Engineer: What is the target, and where does the binder sit?

Analyst: It is a bacterial protein containing a VRR-NUC domain. The site spans helices, strands and a glycine-rich loop. The structures and outcomes here are computed, with each effect inferred by comparing modelled interfaces.

Engineer: The target sequence is: MNVKLKETIPKTEIKYMKKQTRAQKCSDYADAFKCIKEGKPVKRLHSKDRSIPTHPIVEVRHPYPEKDVLHDCLVWLRREGILCDRNNVGAGQIGESGYYSYGIKDAGDIIGLLQNGQHFEIECKRSGGGRLSYGQQKRMKKIRENNGLYFVIHGIAELEYYFKDIVQ

The starting design, a 63-residue minibinder with two helices joined by a loop, is: NSGMTIEEQFQAVFAERAEVQRRIMAKPVSEFDPDTDPDLQRLQALMDRAGELQAEAEREAAQ

Here is the predicted structure of the unmutated complex.
Amino acid sequence: MNVKLKETIPKTEIKYMKKQTRAQKCSDYADAFKCIKEGKPVKRLHSKDRSIPTHPIVEVRHPYPEKDVLHDCLVWLRREGILCDRNNVGAGQIGESGYYSYGIKDAGDIIGLLQNGQHFEIECKRSGGGRLSYGQQKRMKKIRENNGLYFVIHGIAELEYYFKDIVQ
Amino acid sequence: NSGMTIEEQFQAVFAERAEVQRRIMAKPVSEFDPDTDPDLQRLQALMDRAGELQAEAEREAAQ
Repeated sequence: MNVKLKETIPKTEIKYMKKQTRAQKCSDYADAFKCIKEGKPVKRLHSKDRSIPTHPIVEVRHPYPEKDVLHDCLVWLRREGILCDRNNVGAGQIGESGYYSYGIKDAGDIIGLLQNGQHFEIECKRSGGGRLSYGQQKRMKKIRENNGLYFVIHGIAELEYYFKDIVQ
Repeated sequence: NSGMTIEEQFQAVFAERAEVQRRIMAKPVSEFDPDTDPDLQRLQALMDRAGELQAEAEREAAQ
């Protein structure tokens, strides 16, 4: 892709200091997981514009919130052509005595199907924590008993790692 | 741990979490019971530890 940079403000150090694209962020995080798997040190990113070195790839002080994990996972999966949808769970009241619920309780935040037909579910958690609930643990077992995949993702790099190195 | 920064400790947790989850996903279903599986128990403990490190980092930043 040939990108013209004239439309950007050349004097602003923000643009020149290089905001990473989401795709580049995902690749850098996937490289970090690969280093960990191989027993190599996780390298620290540097800005491309000669500024102060950026933070480590895995950042305890700047947590990756759950909503961003979910968003990035959906974007990545759809760009890879992987069938998926968000499992939005809720309940409410219809009329004076009606009750309804929607979504699949304890199922992953993302539900999908691999090209080989295998069901998968992804539970998204913020980068700095988030235990699986008891219901989610039982769901994980149920899905696995039916030859599906159920995995927990705390950042897009984990998703890329699992889909490119294990699932594929 | 001693001699490691909070960031380094968090990276170590992150690295072990990835390996533990890989083992969980590779385990035959006949060997996986979520009530007793040691890898799932370890995964949960690592998530607790990640939360502890994040809280410590927040306290350090507040000074």

What does the swap D35P do in the binder's loop?

Analyst: Asp35 only grazes the target's Tyr134. Predicted binding is reduced. The variant has no reliable placement on the target, so the cause is unclear.

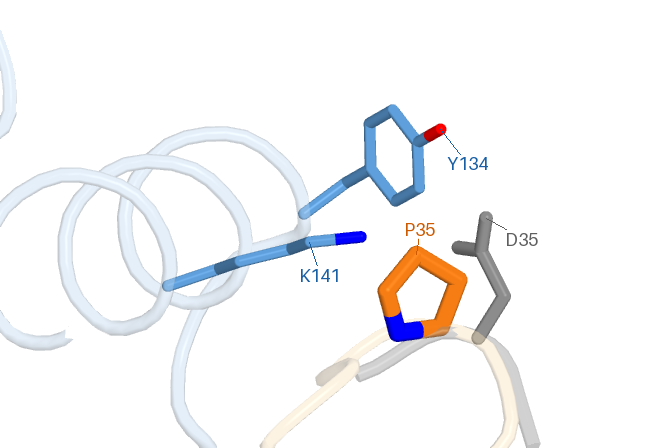
D35P overlaid on the earlier pose near Tyr134 and Lys141, with the old side chain gray, the new one orange and target residues blue. Dashes in these pictures mark polar contacts in a single prediction; the text follows the consensus of the predictions, so the two can differ.

Engineer: And I6N, in the first helix?

Analyst: Ile6 has no lasting contact with the target. Predicted binding is essentially unchanged, as might be expected, though the pose is uncertain. The start remains the running best.

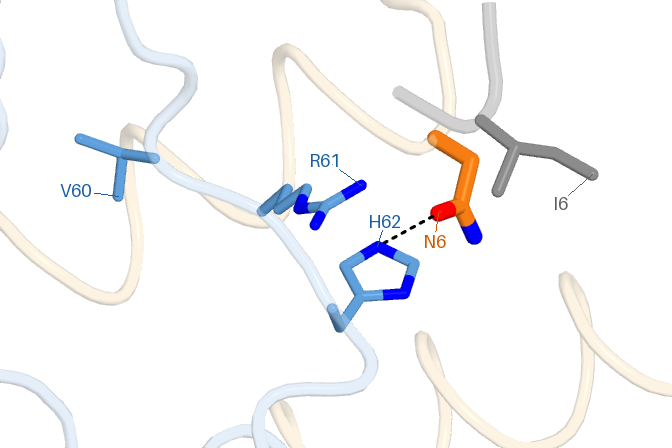
I6N near the target's Val60, Arg61 and His62.

Engineer: What about I24D, K27D and M47T together?

Analyst: The backbones of Ile24 and Lys27 hydrogen-bond to the target's Arg144, while Met47 rests against its Gly129 and His154. The design ranks lower. Its placement is unresolved, and no single swap can be blamed.

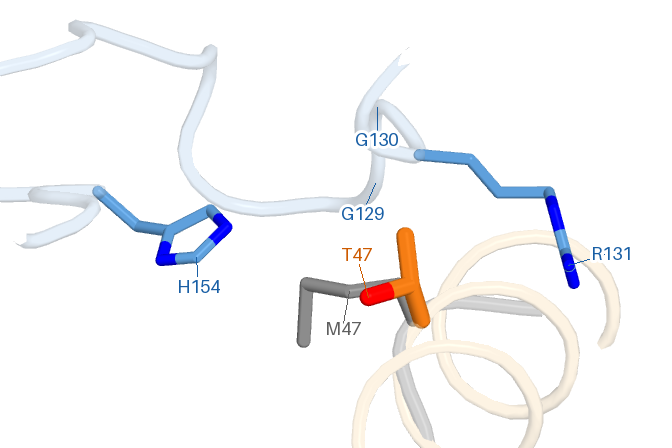
M47T on the earlier pose, beside target Gly129, Gly130, Arg131 and His154.

Engineer: How does A50V fare in the second helix?

Analyst: Ala50 lies against the target's Gly128. The swap is expected to reduce affinity. No dependable pose emerges, but a branched side chain may crowd a spot where the helix meets the target's backbone.

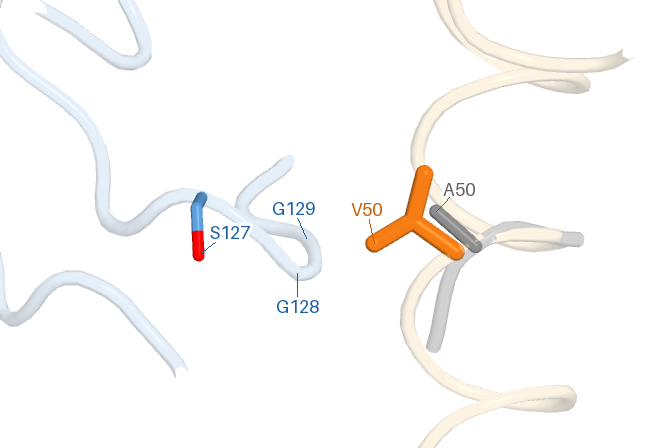
A50V superimposed on the earlier pose by target Ser127, Gly128 and Gly129.

Engineer: And reversing a charge with E7K?

Analyst: Glu7, in the first helix, just brushes the target's Val60. This is a predicted loss. The new pose is uncertain, and that faint contact doesn't explain the result.

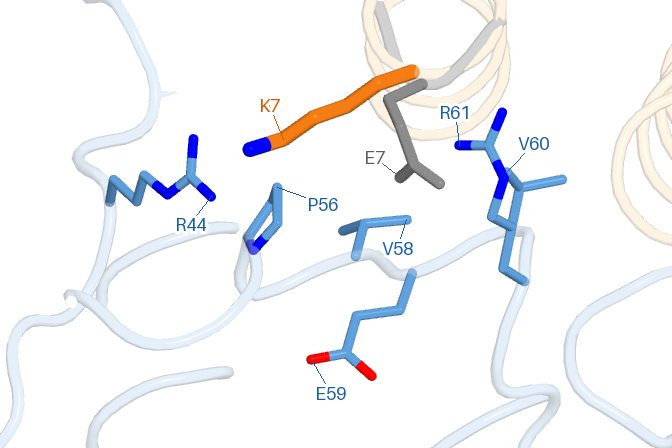
E7K on the earlier pose, with target residues including Arg44, Val60 and Arg61.

Engineer: Suppose we combine E7L, R22F and E60M?

Analyst: Besides Glu7's light touch, Arg22 leans on the target's Ile166, and Glu60 in the second helix makes no regular contact. The design scores below the running best, with no trustworthy pose. All three swaps replace charges with hydrophobic groups, which may be poorly buried here.

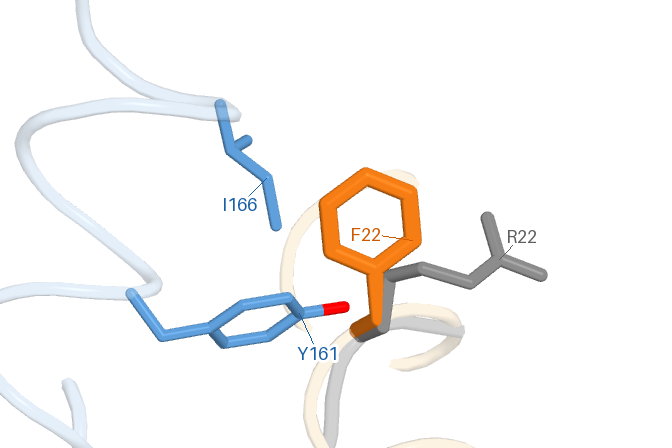
R22F overlaid on the earlier pose near target Tyr161 and Ile166.

Engineer: What happens with R17H, F32W and Q54L?

Analyst: Arg17 forms a salt bridge with the target's Glu158, and touches and hydrogen-bonds to its His154. Phe32 nestles against target Met140, Lys141 and Arg144, and Gln54 meets Pro63 and Gly128. Predicted binding is reduced, and the placement is unclear. Shorter, mostly neutral histidine would struggle to keep the salt bridge, though either other swap could contribute.

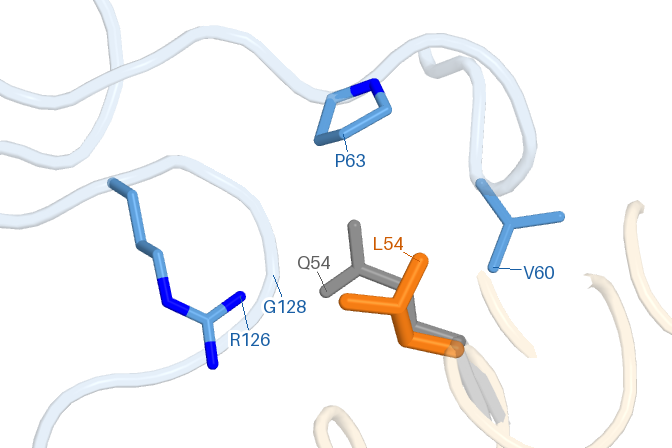
Q54L on the earlier pose, among target Val60, Pro63, Arg126 and Gly128.

Engineer: And Q54V alone?

Analyst: It replaces that same glutamine beside the target's Pro63 and Gly128. The design ranks lower, again without a firm pose. Both valine and leucine lack glutamine's reach and polar tip, which this spot may prefer.

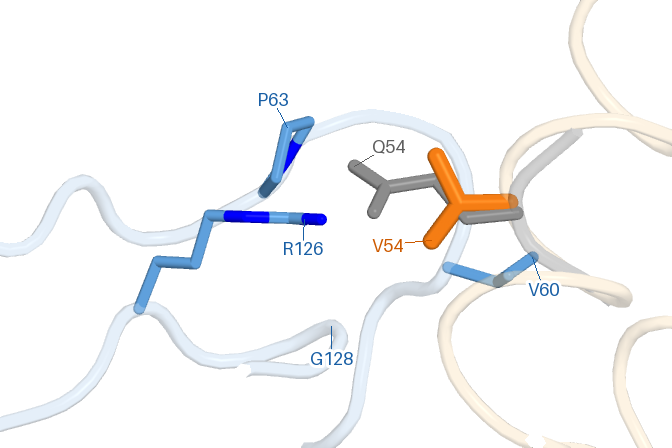
Q54V superimposed on the earlier pose by target Val60, Pro63, Arg126 and Gly128.

Engineer: What does V29F do in the loop?

Analyst: Val29 sits against the target's Arg144 and Glu145. The swap is expected to reduce affinity. The ring may be too bulky there, although the pose is too uncertain to confirm it.

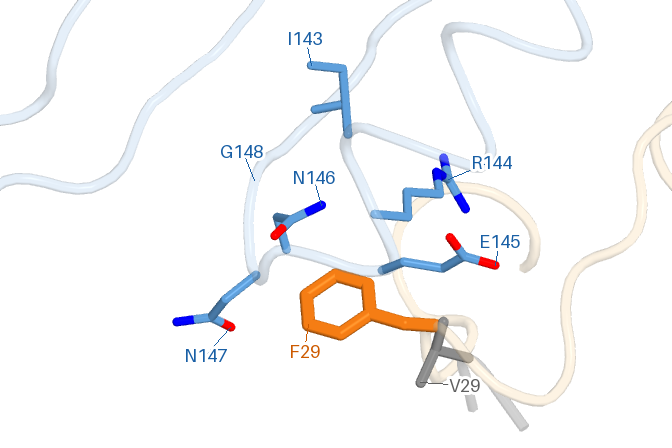
V29F beside the target's stretch from Ile143 to Gly148.

Engineer: And its neighbor, with P28E?

Analyst: Pro28 makes no consistent target contact. The design scores below the running best and has no settled placement. Contacts offer no explanation, but proline's rigidity may help shape the binder's loop.

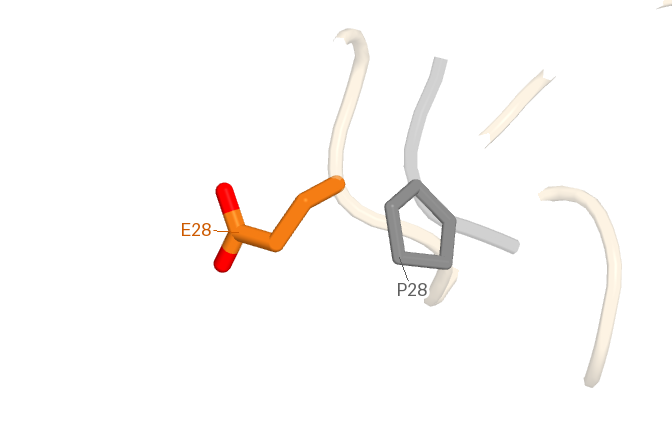
P28E, with no target residue close enough to draw.

Engineer: How about Q11Y, D35P and M47Q together?

Analyst: Gln11, in the first helix, touches the target's Val58. Asp35 grazes its Tyr134, and Met47 lies on its Gly129 and His154. Predicted binding is improved, and all three swaps enter the running best.

Tyr11 spreads over target Ile36, Val42 and Val58, hydrogen-bonding to Val58's backbone. Pro35 settles against Tyr134. Gln47 keeps the His154 contact and adds hydrogen bonds to it and to Gly130's backbone. Elsewhere, the binder's Glu7 reaches target Pro56, Phe14 reaches Tyr29, and Val29 gains a backbone hydrogen bond to Lys141.

An aromatic ring plausibly suits the hydrophobic patch, and an amide the glycine loop's exposed backbone. No swap can take sole credit, and D35P alone was a predicted loss, so context seems to matter.

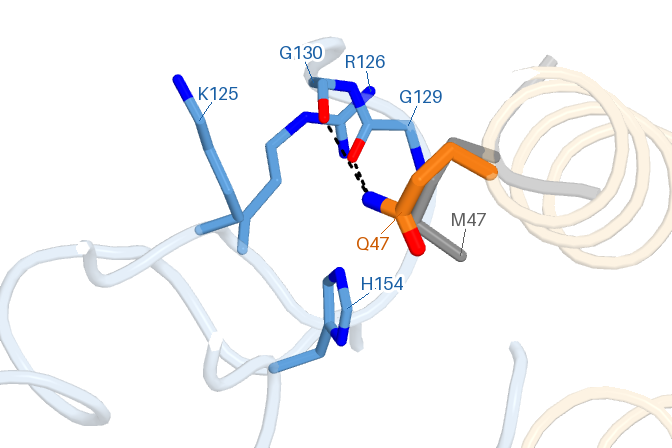
M47Q among the target's Lys125, Arg126, Gly129, Gly130 and His154.

Engineer: From there, what do F14L, F32P and P35V do?

Analyst: Phe14, in the first helix, contacts the target's Tyr29, Phe33, Ala157 and Glu158. Phe32 covers target Met140 and Lys141, with a backbone hydrogen bond to the latter, and Pro35 meets Tyr134. The result is a large predicted loss with no reliable pose. Removing two well-packed rings is a plausible cause, but moving a proline may also distort the loop.

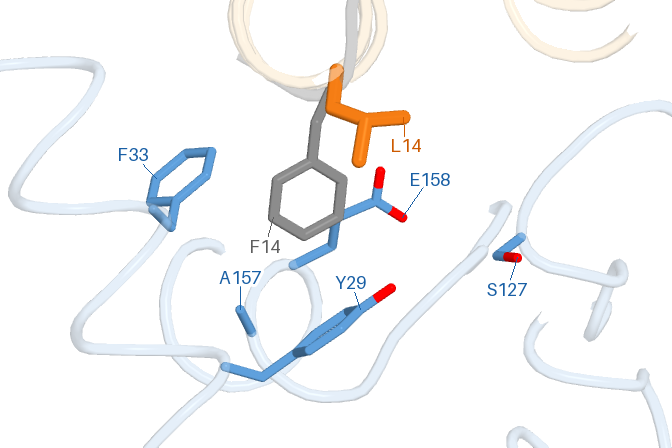
F14L on the earlier pose, near target Tyr29, Phe33, Ser127, Ala157 and Glu158.

Engineer: And Q21K, P34K and E58Y?

Analyst: Gln21 touches the target's Val152 and Tyr162, hydrogen-bonding to the former's backbone and to the latter. Pro34 lies along target Gln137 and Lys141, and Glu58 against Arg61. The design ranks far lower, and its placement is unresolved. Adding lysines and removing an acid may suit this basic surface poorly, and lysine cannot accept hydrogen bonds as glutamine does.

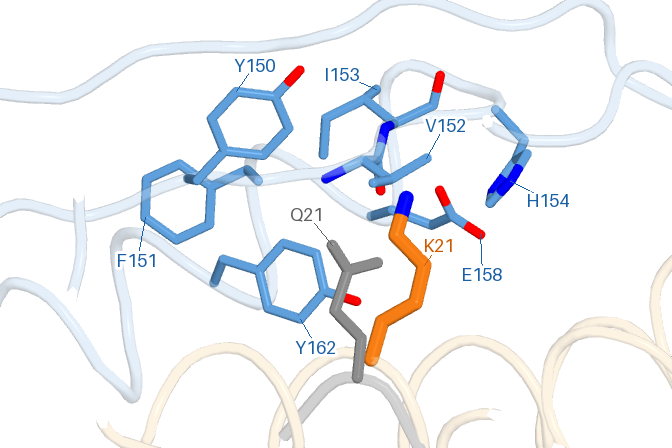
Q21K overlaid on the earlier pose, with target residues including Val152, His154 and Tyr162.

Engineer: What about A18D, in the first helix?

Analyst: Ala18 tucks against the target's Phe33 and Tyr161. The swap is expected to reduce affinity sharply. There is no dependable pose, but burying a charge against aromatic rings would probably be costly.

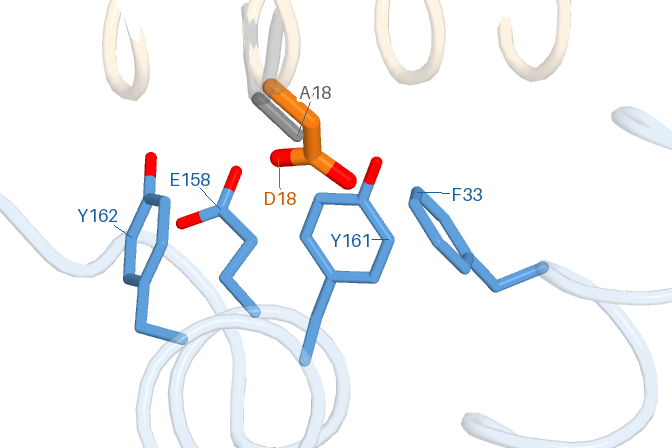
A18D on the earlier pose, beside target Phe33, Glu158, Tyr161 and Tyr162.

Engineer: And M25Y, further along that helix?

Analyst: Met25 rests on the target's Phe151 and Tyr162. This is a predicted gain and joins the running best. Tyr25 keeps those contacts, reaches target Ile166 and hydrogen-bonds to Val152's backbone. Its ring likely fills the hydrophobic patch while its hydroxyl finds the strand's edge. In exchange, the binder's Tyr11 leaves Ile36, and Gln21 loses its packing against Val152 and its hydrogen bond to Tyr162.

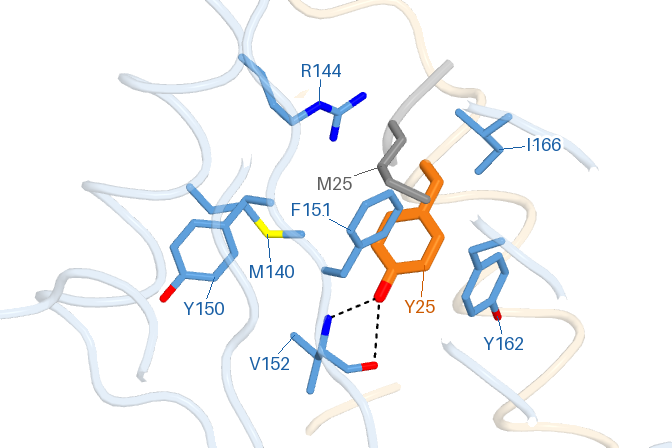
M25Y among target residues including Phe151, Val152, Tyr162 and Ile166.

Engineer: What does Q44N do in the second helix?

Analyst: Gln44 contacts the target's Arg131 and Leu132 and hydrogen-bonds to Leu132's backbone. The design scores above the running best and replaces it. Asn44 retains the hydrogen bond and the Arg131 contact but no longer packs against Leu132. No added contact explains the result, though a shorter amide may give up less flexibility to make the same bond.

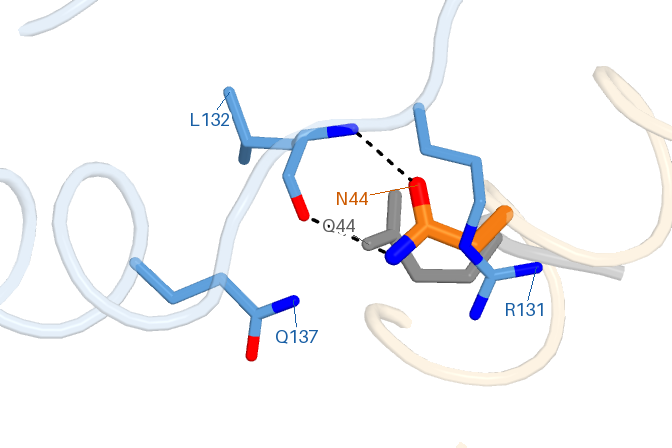
Q44N beside the target's Arg131, Leu132 and Gln137.

Engineer: And A18G, P35R and A57W?

Analyst: Ala18 now only skims the target's Phe33 and Tyr162. Pro35 meets its Tyr134, and Ala57, in the second helix, its Val60 and Arg61. Predicted binding is greatly reduced. The new residues keep the same partners, while the binder's Pro34 gains Tyr134 and Glu58 loses Arg61. These small shifts hardly explain the drop. Glycine may loosen the helix, or the larger side chains may fit poorly.

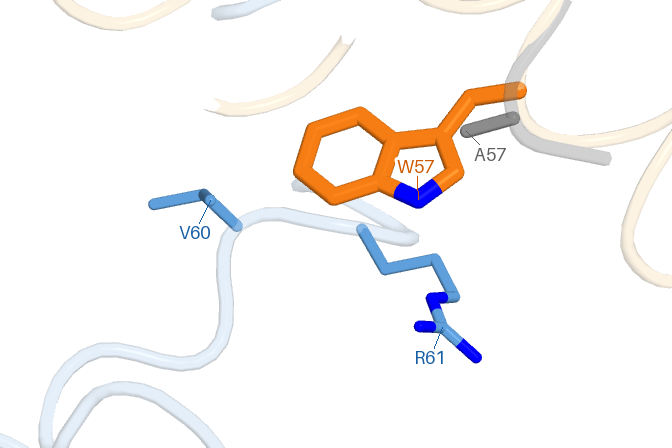
A57W next to the target's Val60 and Arg61.

Engineer: Which design is best overall?

Analyst: The one carrying Q11Y, M25Y, D35P, Q44N and M47Q. It ranks far higher than the start, and its interface is predicted with confidence. Its sequence is: NSGMTIEEQFYAVFAERAEVQRRIYAKPVSEFDPPTDPDLQRLNALQDRAGELQAEAEREAAQ

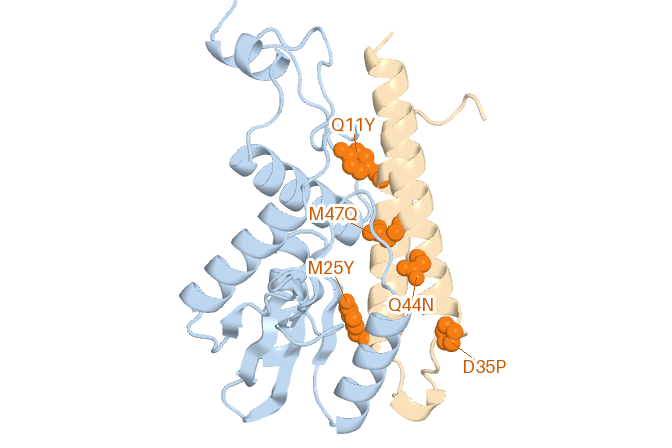
The final complex, with the target pale blue, the binder pale orange and the changed side chains as orange spheres.

Engineer: So what does this target want from a binder?

Analyst: The predictions favor aromatic packing along the binder's first helix. In the final model, Tyr11 meets target Ala32 and Val42, Phe14 meets Tyr29 and Ile36, and Tyr25 meets Phe151 and Tyr162. Among them, Arg17 pairs with target Glu158, and Gln21 hydrogen-bonds to Val152's backbone.

In the binder's loop, they favor compact Val29, aromatic Phe32 and prolines at 28, 34 and 35, the last only alongside other swaps. On the second helix, they favor amides at 44, 47 and 54 for hydrogen bonding, with acidic Asp48 facing the target's Arg131.

They argue for keeping alanine at 18 and 50, and against bulk at 29 or a hydrophobic replacement at 54. Adding positive charge or stripping the interface's aromatic rings also looks unfavorable, though that evidence comes mostly from combined swaps with uncertain poses.